Scientist: The target is the chaperone NapD from Alphaproteobacteria: MSECHISSLVVHSLPDRIPAIVEHLGRIQGAEVHGGQEAGKLIVTLETETEGQIVERLNAIQLLDGVLAATLVFHHFEPVQERE

The starting design is a helical minibinder of 93 residues: SALIRALRKAIKALQVMIEIAKEEGKKVSGRSLRRLEKATRILKRSLAAVERGELTQEVTDNIEEGMGIFIDEKAILMREGLWDEVERRVRAQ

In silico complex, binder last:
Amino acid sequence: MSECHISSLVVHSLPDRIPAIVEHLGRIQGAEVHGGQEAGKLIVTLETETEGQIVERLNAIQLLDGVLAATLVFHHFEPVQERE
Amino acid sequence: SALIRALRKAIKALQVMIEIAKEEGKKVSGRSLRRLEKATRILKRSLAAVERGELTQEVTDNIEEGMGIFIDEKAILMREGLWDEVERRVRAQ
């Protein structure tokens, strides 16, 4: 049975680096940026097929140049029947 | 949307954190409880706005504030050895 893993994170970044970080996040499959760009605090959601992919993408985000911290708010699993 | 689903889950987790904070009053301060309740109110209002399609800068700033409180209070619960119980209860729902 397919599953959907969704996590939210707060990404703190150097203000100068926000445009580049947002551009990189836009290329991460399953990642969406939801405002906060003015203050160097970004709300990011990760939607993946496995929990391991959440961890992989969190780790990749933490390594982006200019990212001071990326903190997982909470990760969760849900059945695929609620797509959209 | 992914944001709506994330907000719903964060709110459920906050509600569990509040329950545990009340049960563990000797380990979790009244300030933490008030902050958890504040974060819950903020995220519930933000969720309602997002569900109406109103993802303004003000709404996103509020989401950031509520999620920031979540993270701060999660760190406290982890230090007190209570975070595993939060996760257990949330997954049992």

What does the site look like?

Colleague: It lies on NapD's beta strands. Hydrophobic residues such as Val10, Ile43, Val73 and Phe74 sit among polar ones such as Ser8, Gln37, Glu47 and His76. Every structure and every verdict on binding here comes from computation, not experiment.

Scientist: The first round is I71L, in the binder's third helix. What happens?

Colleague: It ranks about the same, so the start remains the current lead. Leucine is an isomer of isoleucine, but neither design is placed reliably on NapD, so there are no contacts to compare.

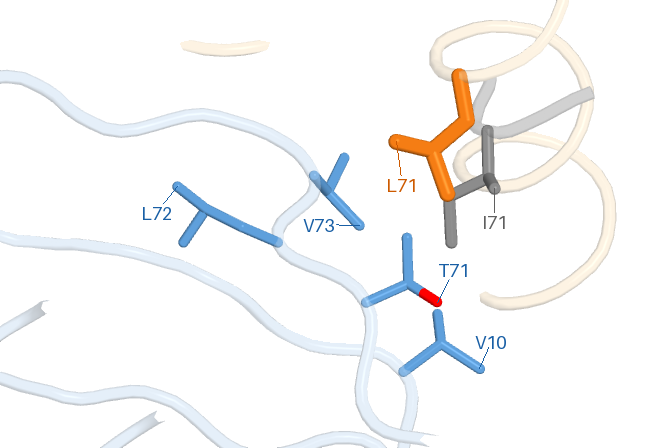
I71L, with the old side chain gray, the new one orange, and target residues including Val10, Thr71 and Val73 blue. The close-ups each come from a single predicted structure, whose polar contacts are dashed; the text counts only contacts that most of the models share.

Scientist: And I63V, in the same helix?

Colleague: The ranking hardly moves, and Ile63 stays. Valine is one carbon smaller, and the binder still has no dependable position on the target.

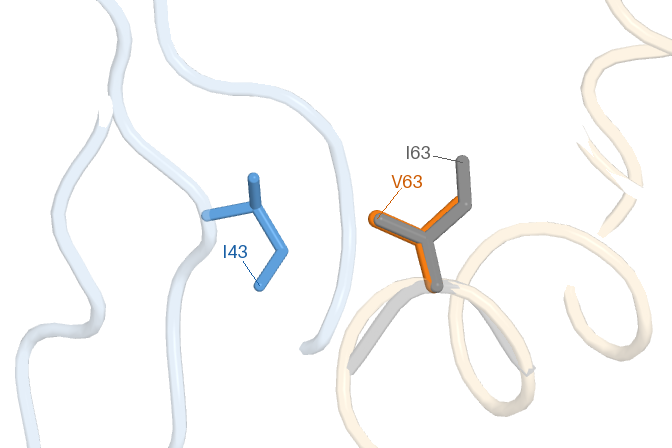
I63V beside target Ile43.

Scientist: What about L3Y in helix 1 with Q57K in helix 3?

Colleague: The pair ranks worse and is dropped. It adds an aromatic ring and a positive charge, but with both complexes uncertain, contacts cannot explain the decline.

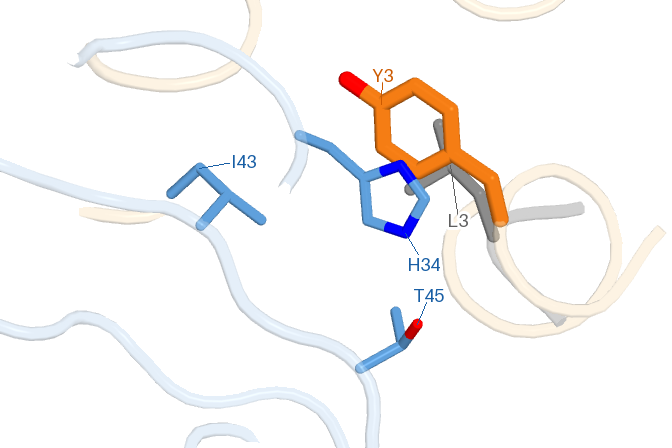
L3Y with target His34, Ile43 and Thr45.

Scientist: Next are A10D in helix 1 and D61S in helix 3.

Colleague: This design ranks far better and becomes the current lead. The binder now has a defined placement, with Asp10 hydrogen bonding to target Ser8 and His76, while binder Ser61 makes no consistent contact. A carboxylate can accept hydrogen bonds that alanine cannot, which suggests a reason for the gain, though this round doesn't separate the two mutations.

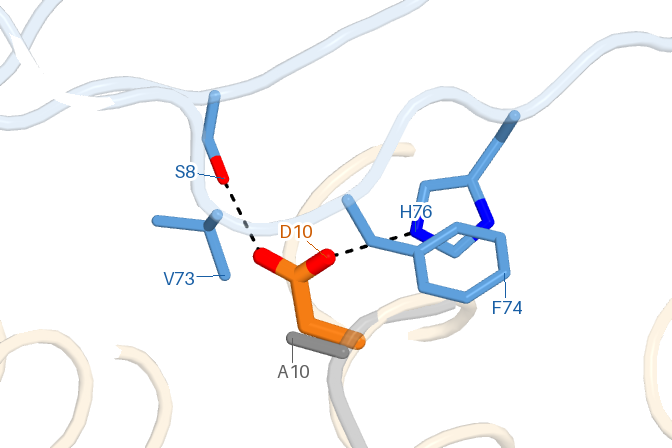
A10D with target Ser8, Val73, Phe74 and His76.

Scientist: What does A2G do, at the beginning of helix 1?

Colleague: Its predicted effect is neutral, so Ala2 stays. Alanine only grazes target Ile6, Glu32, Thr45 and Glu47, and glycine still brushes the last three. Binder Ala6 also loses its packing against target Ile6, apparently at little cost.

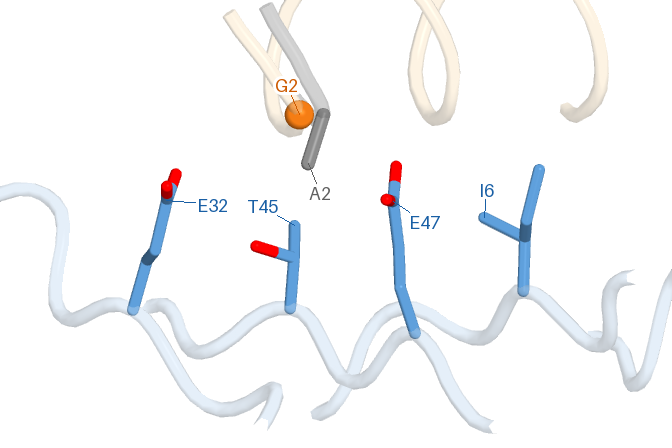
A2G with target Ile6, Glu32, Thr45 and Glu47.

Scientist: How do Q57Y and I71L fare together in helix 3?

Colleague: They rank worse, and neither is kept. Gln57 hydrogen bonds to target Glu38 and rests against it, whereas tyrosine hardly reaches it. Ile71 contacts target Val10, Thr71 and Val73, but leucine, branching farther from the backbone, misses Val10. Either loss could be responsible.

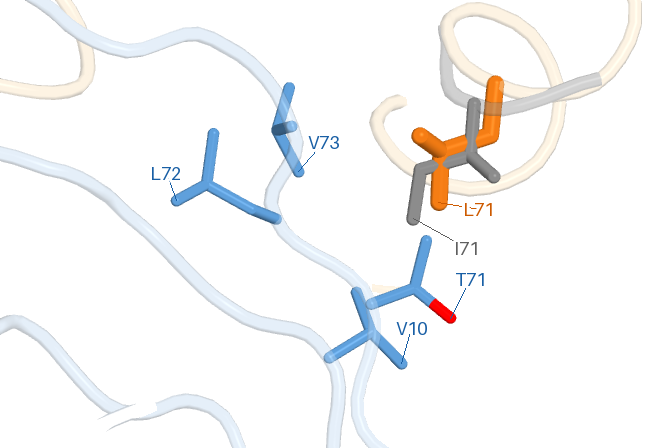
I71L with target Val10, Thr71, Leu72 and Val73.

Scientist: And K74R in helix 3 with E87K in helix 4?

Colleague: They rank level with the current lead, which stands. Arginine, like lysine, donates hydrogen bonds to the backbone of target Leu72 and Val73. Binder residue 87 lies against target Phe74 with either charge, perhaps using the hydrocarbon part of its side chain. Binder Ala13 loses its own contact with that ring.

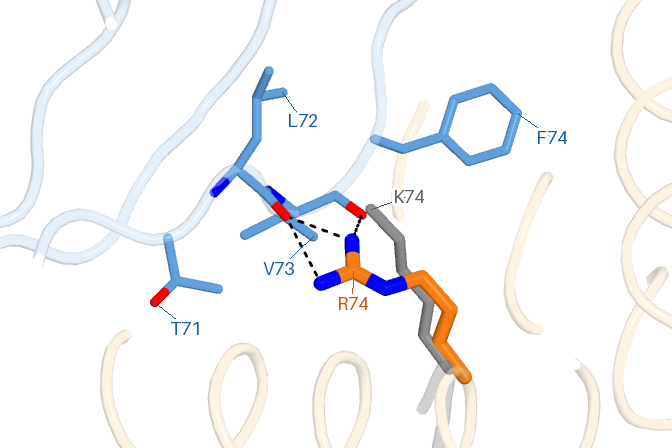
K74R with target Leu72, Val73 and Phe74.

Scientist: What comes of F70W, in helix 3?

Colleague: The predicted effect is negative, so Phe70 stays. Both rings cover target Val73 and Phe74, and tryptophan adds a hydrogen bond to the Val73 backbone. However, binder Lys74 loses its bond to that same backbone. The larger ring may gain its bond at a neighbor's expense.

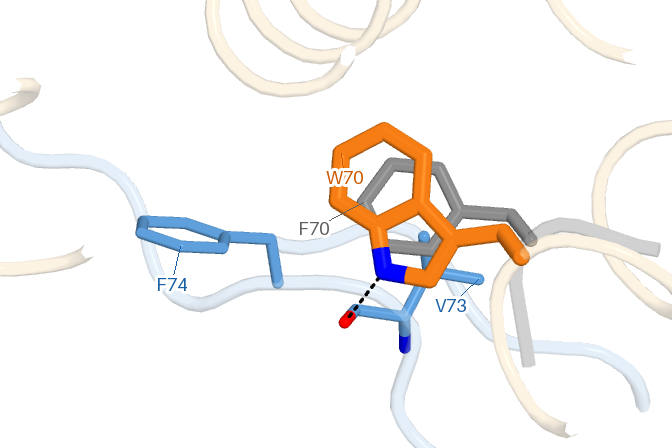
F70W with target Val73 and Phe74.

Scientist: The next round pairs R5K in helix 1 with I71N.

Colleague: It ranks far worse and is set aside. Lys5 preserves arginine's packing on target Ile6 and salt bridge to Glu47, but lacks the bridge to Glu78. Asn71 touches only target Val73, giving up Val10 and Thr71, and a polar amide probably suits that largely hydrophobic patch poorly. Binder Lys74 also loses its bond to target Val73, and binder Arg91 its contact with target Phe77.

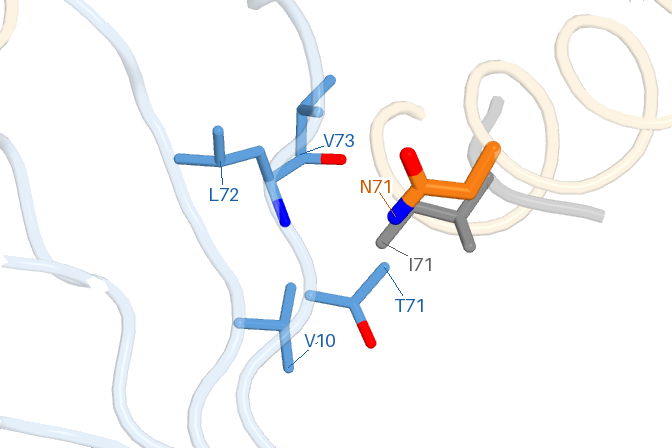
I71N with target Val10, Thr71 and Val73.

Scientist: What about E64L, in helix 3?

Colleague: That ranks better and is carried forward. Glu64 lies against target Lys41 and Ile43, without a salt bridge to the lysine. Leucine keeps both contacts and adds target Val10. The likely benefit is that a nonpolar side chain extends the packing and avoids the cost of partly burying a charge.

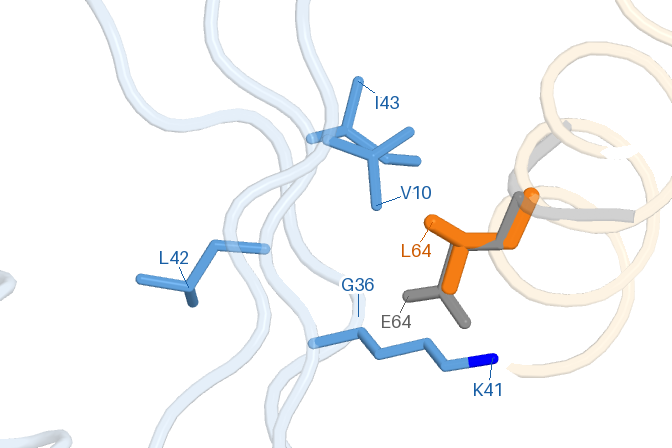
E64L with target Val10, Lys41 and Ile43.

Scientist: And D10Y together with L55S, which sits in a loop?

Colleague: The predicted effect is strongly negative, and the current lead holds. Tyr10 still hydrogen bonds to target Ser8 and adds packing on Val73 and Phe74, but aspartate's bonds to target His76 disappear. Ser55 gives up leucine's contact with target His34. Binder Ala6 and Lys9 also leave target Ile6, and binder Val90 leaves Phe74. Either mutation could contribute.

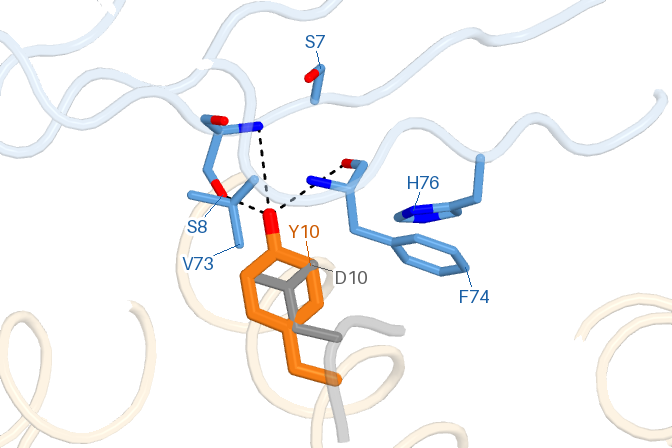
D10Y with target Ser8, Val73, Phe74 and His76.

Scientist: What does D10R do alone?

Colleague: It ranks far worse, so Asp10 stays. Where aspartate bonds to target Ser8 and His76, arginine leaves the whole binder without a reliable placement. Taken with the alanine and tyrosine designs, this suggests the spot favors a short, negatively charged hydrogen bond acceptor.

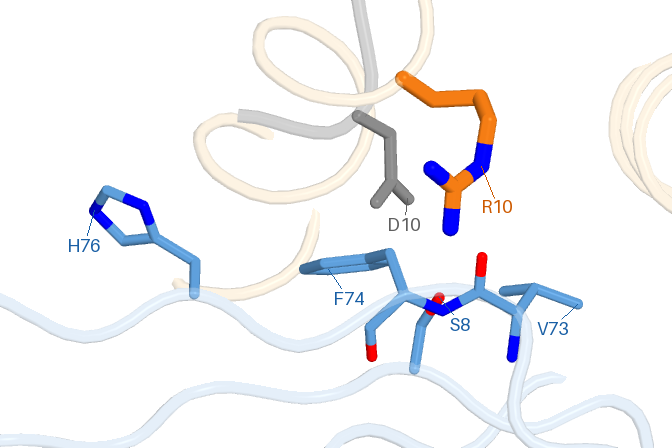
D10R with target Ser8, Phe74 and His76.

Scientist: Next come K9N in helix 1 and S61D in helix 3.

Colleague: Their predicted effect is positive, and both join the current lead. Asn9 retains contact with target His76 but gives up lysine's contacts with Ile6 and Glu78, including a salt bridge. Asp61, the starting residue restored, hydrogen bonds to target Gln37, where serine has no steady partner. Binder Gln57 gains a bond to the backbone of target Gly36, and binder Thr60 and Leu64 settle against that glycine. Closer seating of helix 3 may outweigh the lost bridge, though neither mutation is isolated.

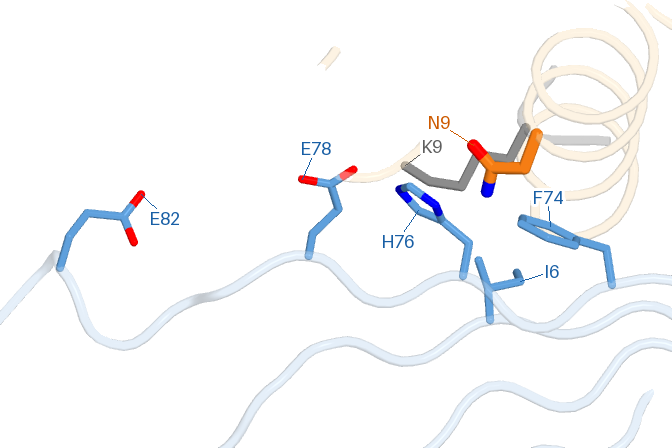
K9N with target Ile6, His76 and Glu78.

Scientist: How does R5K fare by itself?

Colleague: There is no real change in rank, and Arg5 is retained. Both positive side chains lie on target Ile6 and pair with Glu47. That points toward I71N as the main problem in the earlier pair, although the lead has changed since then.

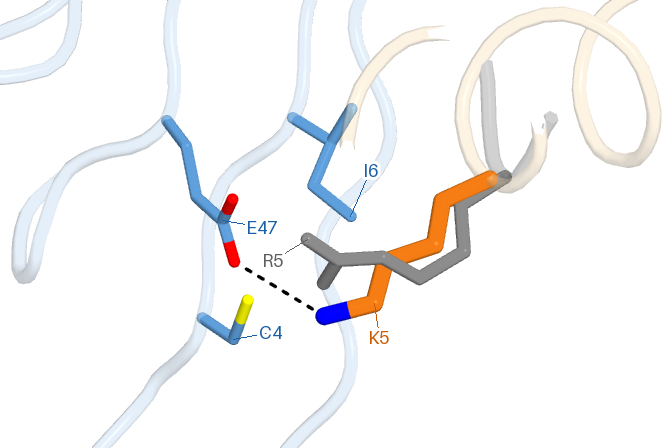
R5K with target Cys4, Ile6 and Glu47.

Scientist: And I71K?

Colleague: It ranks worse, so Ile71 stays. Lysine keeps target Thr71 but loses Val10 and Val73. Along the same helix, binder Gln57 and Thr60 let go of target Gly36, and binder Asp61 of Gln37, while binder Asn9 gains target Phe74. A charge on the valine patch may unsettle much of helix 3.

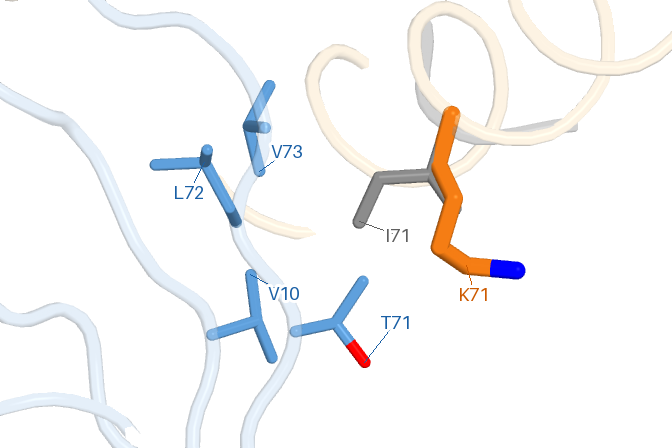
I71K with target Val10, Thr71 and Val73.

Scientist: What about N9R with F70W?

Colleague: Together they rank far worse and are discarded. Arg9 trades asparagine's contact with target His76 for a salt bridge to Glu78 and a hydrogen bond to the Phe77 backbone. Trp70 still covers target Val73 and Phe74. Yet binder Gln57, Thr60 and Asp61 again lose their links to target Gly36 and Gln37, so local gains may come at the cost of fit elsewhere. F70W is unfavorable alone in an earlier lead, and arginine's share is unclear.

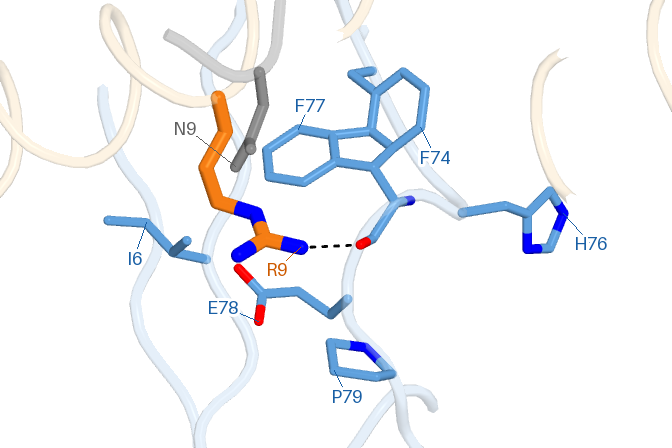
N9R with target His76, Phe77 and Glu78.

Scientist: And L3G with R5H, both in helix 1?

Colleague: The predicted effect is large and negative, so neither is adopted. Leu3 rests on target His34, whereas glycine only skims it, along with Glu32 and Thr45. Glycine also tends to weaken helices. His5 keeps target Ile6 but loses the Glu47 salt bridge, as expected of a shorter, mostly neutral residue. Binder Gln57 loses its bond to target Gly36 as well. The two mutations' contributions cannot be separated.

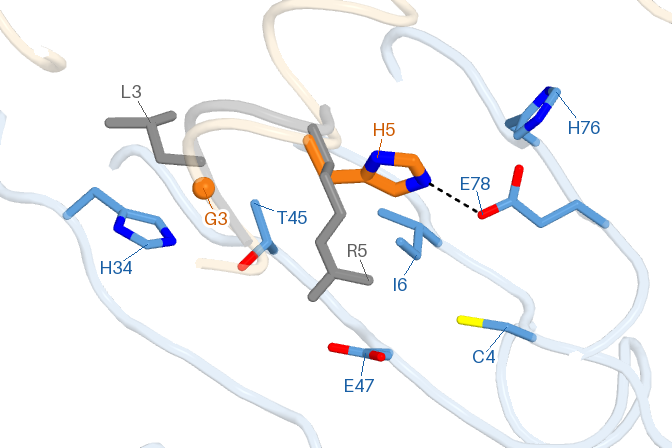
L3G and R5H with target Ile6, His34, Thr45 and Glu47.

Scientist: What happens with K74R plus R91M in helix 4?

Colleague: The ranking is essentially unchanged, and the current lead stays. Arg74 keeps lysine's bond to the backbone of target Val73 and adds one to Leu72, while binder Ala6 gains contact with target Ser8. Met91 lies against target Phe77 as arginine does, suggesting that this contact needs no charge.

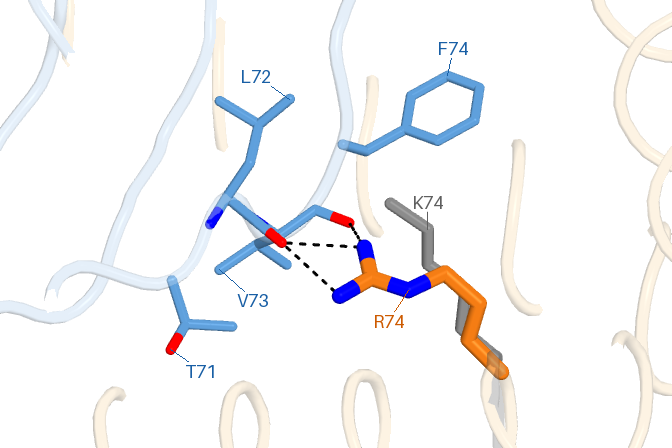
K74R with target Thr71, Leu72 and Val73.

Scientist: Which design ranks best overall?

Colleague: The one carrying K9N, A10D and E64L, with position 61 back at its original aspartate. It ranks far better than the start and has a confidently predicted interface. Its sequence is: SALIRALRNDIKALQVMIEIAKEEGKKVSGRSLRRLEKATRILKRSLAAVERGELTQEVTDNILEGMGIFIDEKAILMREGLWDEVERRVRAQ

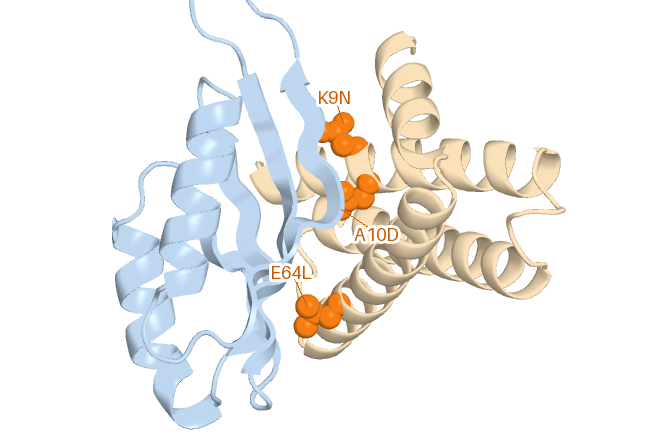
The final complex, with NapD pale blue, the binder pale orange, and the side chains changed by K9N, A10D and E64L as orange spheres.

Scientist: So what does this target want from a binder?

Colleague: The predictions favor a hydrophobic face on helix 3, with Leu64, Phe70 and Ile71 covering target Val10, Ile43, Val73 and Phe74. Binder Ile63 and Met67 share that surface, and Ala13, Trp83 and Val90 also meet target Phe74, though these rounds say little about alternatives there.

Around that core they favor specific polar partners, most clearly binder Asp10 near target Ser8 and His76. Binder position 5 suits arginine or lysine facing target Glu47, and position 74 takes either as a donor to the target backbone. Binder Asn9 and Asp61 are favored as a pair, with Gln57 and Asp61 bonding to target Gly36 and Gln37. Binder Leu3 and Leu55 against target His34 look worth keeping, although that evidence comes from paired mutations.

The predictions disfavor bulky residues at binder position 10, polar or charged ones at 71, glutamate at 64 and tryptophan at 70. An added hydrogen bond or salt bridge is best judged by what happens to the rest of the modelled interface.